Side-chain replacements in an antibody against sigma-70

The target was RNA polymerase subunit sigma-70 from Streptomycetaceae: MGERRTARHIRKSREFEAFAAGASGRLLHAATLLTAERAPHNPRARELLTAALADTYASWERLRGGDPYDHARQILATRFARTAWRHRRGGHGPLAVLHTQERLVLVLRVYEGVAEEQTAAQLGMATERVRTLHARGAGTLLRPPRTAPRGRPEPAARGPLPS

The starting binder was an antibody Fv: VH: EVQLLESGGGLVQPGGSLRLSCAASGFLSTLTDMSWVRQAPGKGLEWVSTIDLDDGSTYDAESVKGRFTISRDNSKNTLYLQMNSLRAEDTAVYYCAKESHPERSPFGQLYFDPWGQGTLVTVSS VL: QSALTQPRSVSGSPGQSVTISCTGTRSDIGDYDSVSWYQQHPGKAPKVIIYDDSKRPSGVPDRFSGSKSGNTASLTISGLQAEDEADYYCSANADGSVLFGGGTKVTVL

Backbone model:
Amino acid sequence: MGERRTARHIRKSREFEAFAAGASGRLLHAATLLTAERAPHNPRARELLTAALADTYASWERLRGGDPYDHARQILATRFARTAWRHRRGGHGPLAVLHTQERLVLVLRVYEGVAEEQTAAQLGMATERVRTLHARGAGTLLRPPRTAPRGRPEPAARGPLPS
Amino acid sequence: EVQLLESGGGLVQPGGSLRLSCAASGFLSTLTDMSWVRQAPGKGLEWVSTIDLDDGSTYDAESVKGRFTISRDNSKNTLYLQMNSLRAEDTAVYYCAKESHPERSPFGQLYFDPWGQGTLVTVSS
Amino acid sequence: QSALTQPRSVSGSPGQSVTISCTGTRSDIGDYDSVSWYQQHPGKAPKVIIYDDSKRPSGVPDRFSGSKSGNTASLTISGLQAEDEADYYCSANADGSVLFGGGTKVTVL
Repeated sequence: MGERRTARHIRKSREFEAFAAGASGRLLHAATLLTAERAPHNPRARELLTAALADTYASWERLRGGDPYDHARQILATRFARTAWRHRRGGHGPLAVLHTQERLVLVLRVYEGVAEEQTAAQLGMATERVRTLHARGAGTLLRPPRTAPRGRPEPAARGPLPS
Repeated sequence: EVQLLESGGGLVQPGGSLRLSCAASGFLSTLTDMSWVRQAPGKGLEWVSTIDLDDGSTYDAESVKGRFTISRDNSKNTLYLQMNSLRAEDTAVYYCAKESHPERSPFGQLYFDPWGQGTLVTVSS
Repeated sequence: QSALTQPRSVSGSPGQSVTISCTGTRSDIGDYDSVSWYQQHPGKAPKVIIYDDSKRPSGVPDRFSGSKSGNTASLTISGLQAEDEADYYCSANADGSVLFGGGTKVTVL
């Protein structure tokens, strides 16, 4: 390997490490909101982040005049979307009650501040669909939690026992 | 453009084993899911197993879990289905199919295109 | 065992329209899920005719149309022709699995 290739590799590694150090906390939090895991037990979120960072590193020379954070976020979001249907487990955290499409729209629109039109383009859906998912997710999260049992006692205490 | 060719079907006794192959031509093996789908004589389609060619994750139908193993050989562009502990109800034409994503939608909806021509597996005494 | 319910058969005369329903649970076929439809002639492999609820691949005639409402997807064949006599299957993704309907035989009278 020539001196110029070695120097370029060292510069790429240093620049990327600085980027990753600054970006990873926020991206991991976004990923954890998406996967509905609870830190520090968030292996799916860490896998999403690792894949996004790996893709960003592989594309570093193309990205070094642009916005590597936007790229990493886009990869993370796309990878979540592609695989979300394969993971049906109930989850933890504030977005667990939402469908995964609603989670992704809220994380992009609200947590990451991505514009509605850009969100639509990134997710391959109509802007109206993004607006609908945003409204549904927000509406679900703003609904007051129940402060009492559902108005009548629930099954285990009621079904099998003598009345 | 992409062609799939199954092989390895045949007659086997209950409890026996068989390995099916699916040779793929004319497509890249990255970011692709591949599946086996079977059809018993005179019956409908039943999904069997899927492998994600990107990360190697596999997904099996409950009816075959623990008995069938999907795998791949990237160097030969070939998909395999190892079938063990075969039962009479496993008798079917087995199709290899590729998951297609005609638009770059992140929510990539699964549909199968193309399909191979199928290979017949008969489990009989 | 099919998790998606289709009628066993439908029939129509040439030029008429037939509609095939595909019904699942809310978690299998809903607002967030997409349905695909496959045509299979005897002795042949299945061929996709509708994906993403209503889209047609290149080469599929526009007399084939798909829709979805609630937990039910529908395939409509208008202008029914003799070559449309085949078996038709719906399919959907469900929580790490792929579901097929039981199939519908279309007969052209």

Residues are numbered sequentially along each chain, not by an antibody scheme. All structures and outcomes here came from computation, not from measurement.

The site was rich in arginine. Target R79, R82 and R86 formed salt bridges with heavy-chain acids, and target R129 and R136 with light-chain D31. Target W85 met light-chain CDR3, while a largely nonpolar patch around target L123 and M125 received heavy-chain CDR3. Each mutant was compared with the current lead, initially the starting Fv, and its replacements were kept only if it became the lead.

Heavy-chain F107L with light-chain D33F gave a poorer predicted binder. F107 had rested against target A81, Q101, L104, L123 and M125, whereas D33 had no consistent partner. The mutant could not be placed reliably, so its contacts offered no explanation.

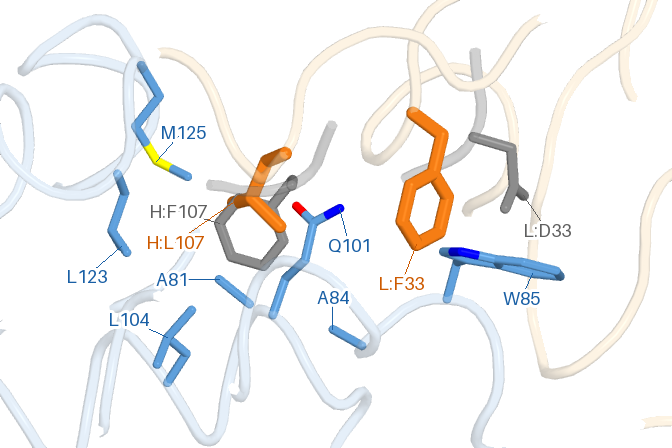
Heavy-chain F107L and light-chain D33F, with old side chains gray, new ones orange, and target residues including W85, L123 and M125 blue. These views use one predicted model apiece and draw its polar contacts as dashes; the text counts only contacts that most of the models share.

Heavy-chain H101Y and F107I raised predicted affinity, and this mutant became the current lead. Y101 lay against target R82, where histidine had made no lasting contact. I107 kept target Q101, L123 and M125 but gave up A81 and L104, and two polar bonds to R82 disappeared elsewhere. Aromatic rings pack well on arginine, which may have outweighed those losses, although neither replacement was tried alone.

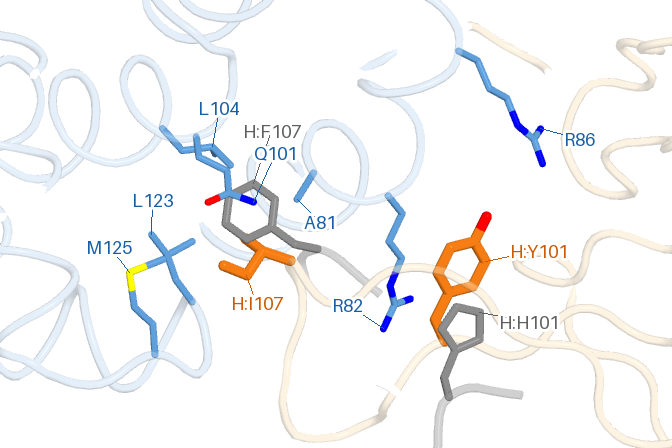
Heavy-chain H101Y and F107I with target R82, Q101, L123 and M125.

With heavy-chain T50H and E99L, predicted affinity stayed about level. T50 had only grazed target R86, while E99 had formed a salt bridge with it. Both new side chains met target W85, and heavy-chain D52 now paired with R86. Salt bridges also shifted elsewhere, and the gains and losses perhaps cancelled.

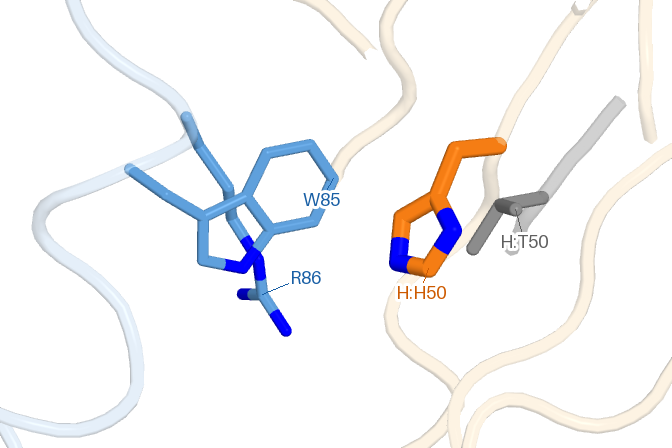
Heavy-chain T50H beside target W85 and R86.

The light-chain D31H and Y32H mutant was predicted to bind far worse. D31 had paired with target R129 and R136. Y32 had nestled among target H99, Q101, E102 and L133, with side-chain hydrogen bonds to E102 and R136. No dependable structure emerged, but histidine would probably reproduce neither the negative charge of aspartate nor the reach of tyrosine.

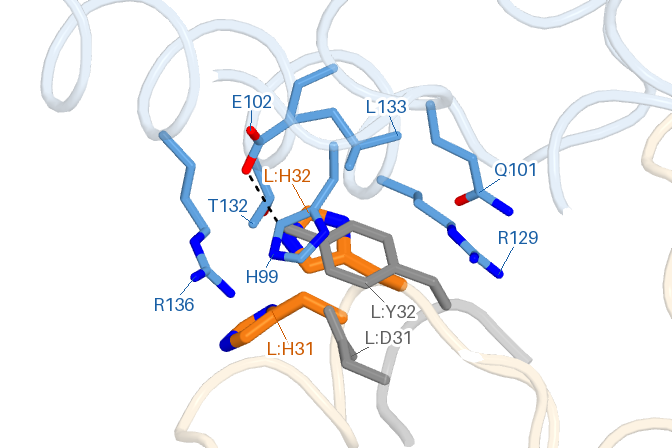
Light-chain D31H and Y32H with target H99, E102, R129 and R136.

Predicted affinity fell with heavy-chain I107L and light-chain D33F. Leucine exchanged contact with target L123 for A81. In the current lead, light-chain D33 had a salt bridge to target R88, which phenylalanine traded for packing against W85 and H99. This leucine and phenylalanine pair had now fared worse on two backgrounds, though either member could have been responsible.

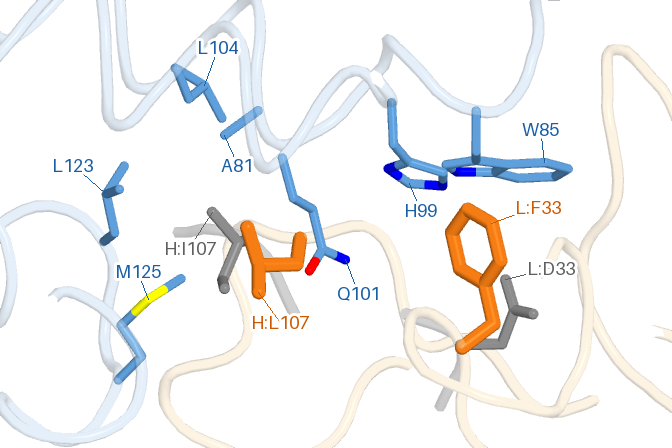
Heavy-chain I107L and light-chain D33F with target A81, W85, H99 and L123.

Heavy-chain Y59W and S105D made a much poorer predicted binder. Tryptophan leaned on target R86 as tyrosine had, and position 105 still only brushed target L123 and G124. Elsewhere, light-chain Y32 lost its backbone hydrogen bond to target Q101, while heavy-chain Y101 gained a bond to the backbone of target R82. These modest shifts did not explain so large a drop.

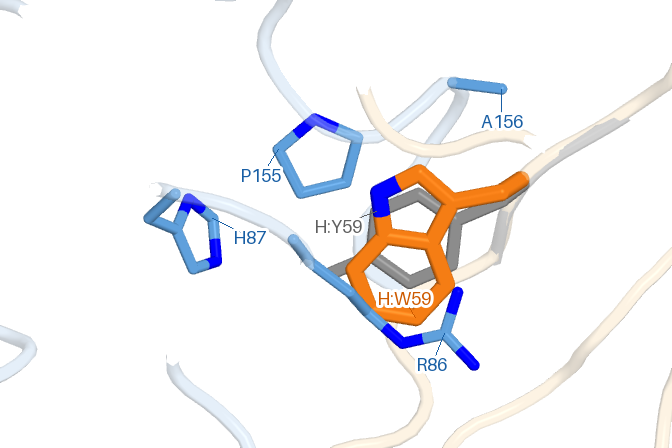
Heavy-chain Y59W near target R86 and H87, with the old binder overlaid on the new pose.

Light-chain D33N and A94Y were predicted to bind about as well as the current lead. Asparagine dropped the salt bridge to target R88, but light-chain D95 formed one instead, possibly compensating. Position 94 made only glancing contact despite its larger ring.

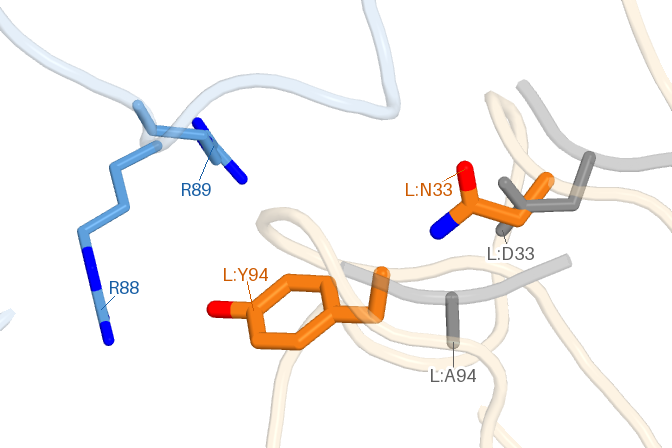
Light-chain D33N and A94Y near target R88 and R89.

Heavy-chain T50H, this time with heavy-chain D54A, produced a better predicted binder, and both replacements were carried forward. Unlike threonine, H50 packed against both target W85 and R86 and hydrogen-bonded to R86. Alanine gave up the salt bridge to target R79 and heavy-chain E99 lost its bridge to R86, but heavy-chain D52 engaged both arginines. The fuller contacts of H50, compared with those seen alongside E99L, may account for the different result.

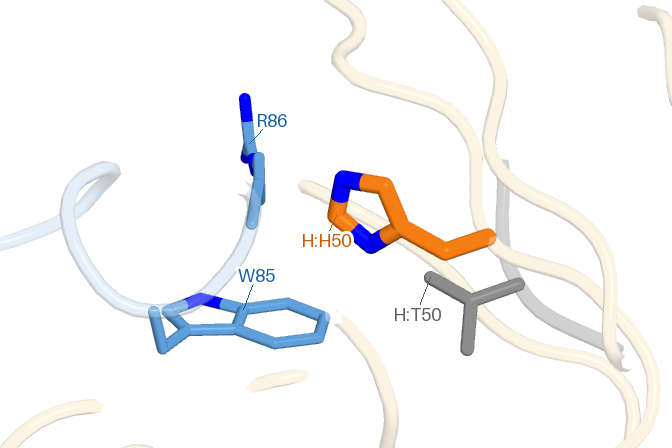
Heavy-chain T50H with target W85 and R86.

Predicted affinity dropped sharply with heavy-chain L110D and light-chain S97V. L110 had packed against target W85, whereas aspartate formed a salt bridge with R86. Position 97 stayed at the fringe of W85. Light-chain V98 also lost W85, and heavy-chain D52 lost target R79. The new charge pair apparently could not make up for these losses, including the nonpolar cover on the tryptophan.

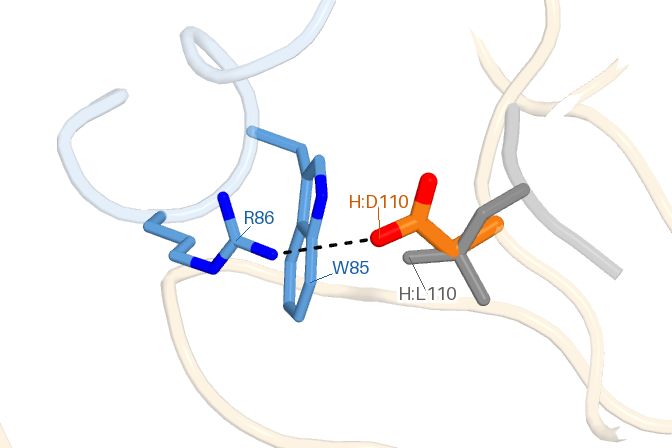
Heavy-chain L110D beside target W85 and R86.

Light-chain Y32F and S97T yielded a poorer predicted binder. Phenylalanine preserved the ring contacts and backbone bond but, lacking a hydroxyl, lost the hydrogen bonds to target E102 and R136. Neighbouring light-chain D31 lost its salt bridge to target R129, while T97, like serine, merely skimmed target W85. New polar contacts elsewhere did not rescue the mutant, suggesting that the hydroxyl mattered.

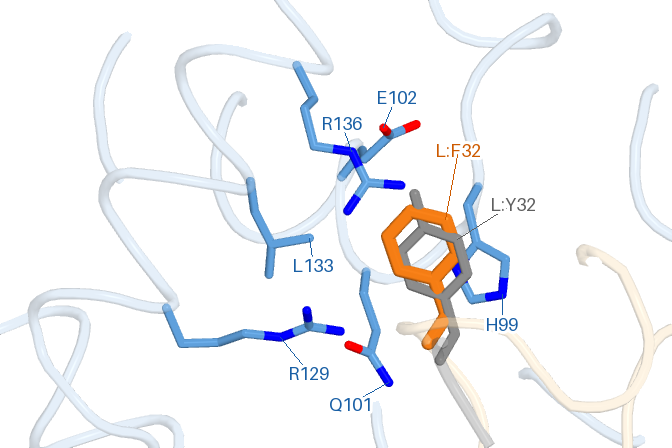
Light-chain Y32F among target H99, Q101, E102, L133 and R136.

The mutant carrying light-chain D31T and S97L was also predicted to bind worse. Threonine retained the backbone hydrogen bond to target R129 but not the salt bridges to R129 and R136. Leucine gained no real hold on target W85, and heavy-chain contacts with target R79 and E47 were lost. The missing charge was a plausible cause, though it was not isolated.

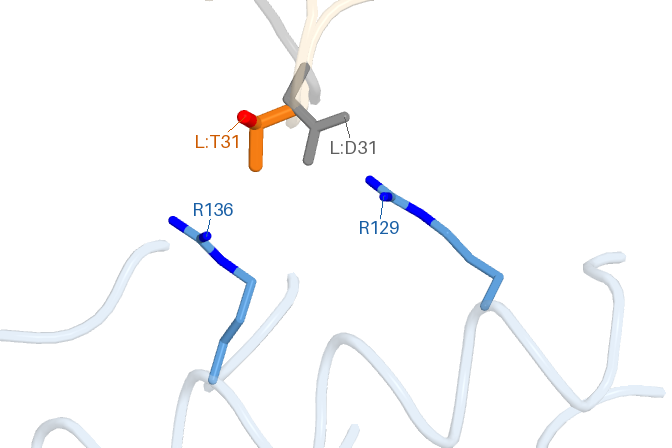
Light-chain D31T with target R129 and R136.

Predicted affinity rose with light-chain A94G and V98I, making this mutant the current lead. Isoleucine sat against target W85 as valine had, and glycine came lightly against W85 and R88, where alanine had no regular contact. An extra carbon and a more flexible loop may have improved the fit around the tryptophan, but the contacts changed little.

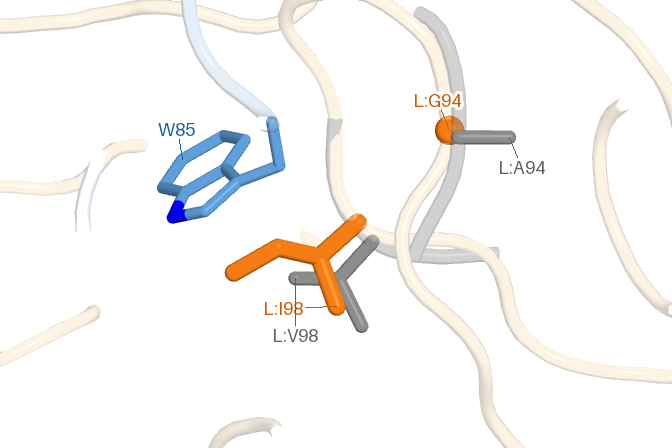
Light-chain A94G and V98I beside target W85.

Heavy-chain Q109E with light-chain G94Y was a far poorer predicted binder. Neither glutamine nor glutamate engaged the target, and tyrosine lost the faint contacts of glycine. Further away, heavy-chain H50 stopped packing on target R86 and light-chain D31 lost its salt bridge to target R129. Since Y94 had been tolerated earlier, the harm may have come indirectly from E109 or depended on the changed background.

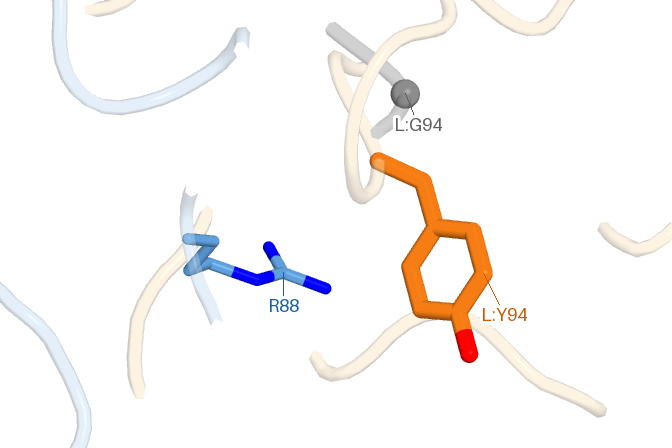
Light-chain G94Y near target R88.

Heavy-chain H50T and light-chain S97T lowered predicted affinity steeply. Restoring threonine at position 50 removed the packing against target W85 and R86 and the hydrogen bond to R86, while position 97 remained marginal. This pointed to the value of H50, with the caveat that S97T had also appeared in another poorer mutant.

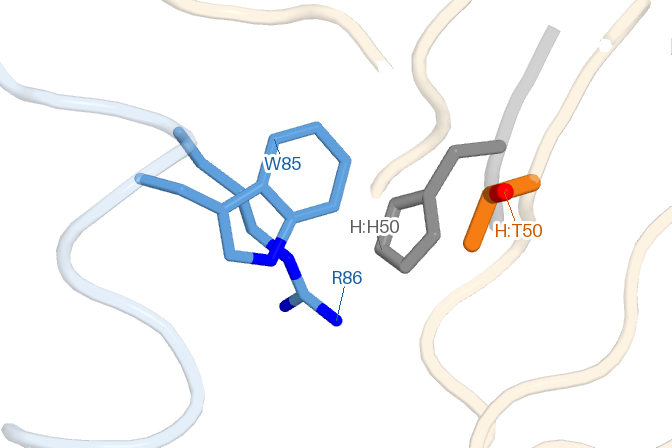
Heavy-chain H50T with target W85 and R86.

With heavy-chain D33Q and P106E, the Fv was predicted to bind worse. Glutamine forfeited the salt bridge to target R86, and heavy-chain H50 and D52 also lost contacts with that arginine. Proline had fitted against target T78 and L123, whereas glutamate only skirted Q122, L123 and G124. Either the disturbed R86 network or a charge near the nonpolar patch could have been the cost.

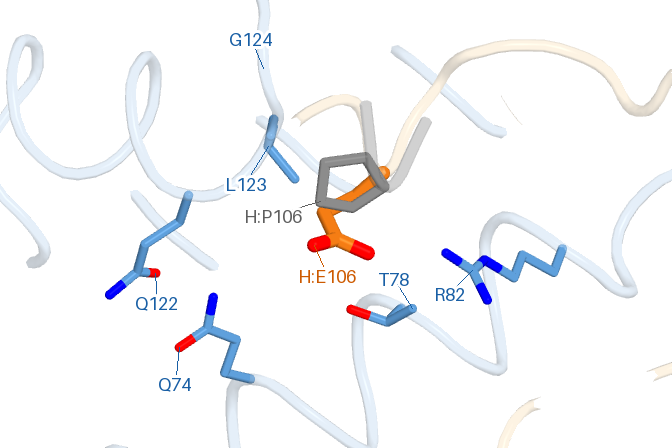
Heavy-chain P106E with target T78, Q122, L123 and G124.

The best design overall carried heavy-chain T50H, D54A, H101Y and F107I with light-chain A94G and V98I. Its interface was modelled with confidence, and it was predicted to bind far better than the starting Fv.

Its sequence was: VH: EVQLLESGGGLVQPGGSLRLSCAASGFLSTLTDMSWVRQAPGKGLEWVSHIDLADGSTYDAESVKGRFTISRDNSKNTLYLQMNSLRAEDTAVYYCAKESYPERSPIGQLYFDPWGQGTLVTVSS VL: QSALTQPRSVSGSPGQSVTISCTGTRSDIGDYDSVSWYQQHPGKAPKVIIYDDSKRPSGVPDRFSGSKSGNTASLTISGLQAEDEADYYCSANGDGSILFGGGTKVTVL

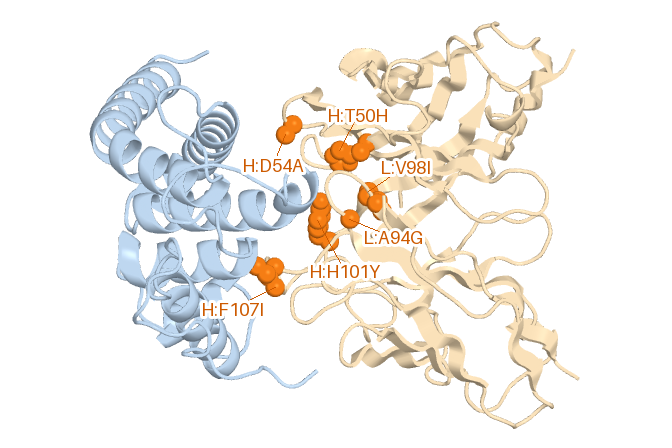
The final complex, with the target pale blue, the binder pale orange, and side chains that differ from the start as orange spheres.

Because the replacements came in pairs, the preferences at single positions remain inferences. Around target W85, the predictions favored nonpolar side chains such as heavy-chain L110 and light-chain I98, with heavy-chain H50 spanning W85 and R86. They favored acids facing the target arginines: heavy-chain D33, D52 and D55 for R79 and R86, and light-chain D31 for R129 and R136. Tyrosine suited light-chain position 32, where both ring and hydroxyl made contacts, and heavy-chain position 101, against target R82. Heavy-chain P106 and I107 covered the patch at target L123 and M125.

The predictions disfavored mutants that removed the charge at light-chain 31 or heavy-chain 33, stripped the hydroxyl from light-chain 32, or put acids at heavy-chain 105, 106, 109 or 110. Every mutant that enlarged light-chain S97 also fared worse. Even on this arginine-rich surface, the favored binder had well-placed acids rather than more of them, and kept its nonpolar packing intact.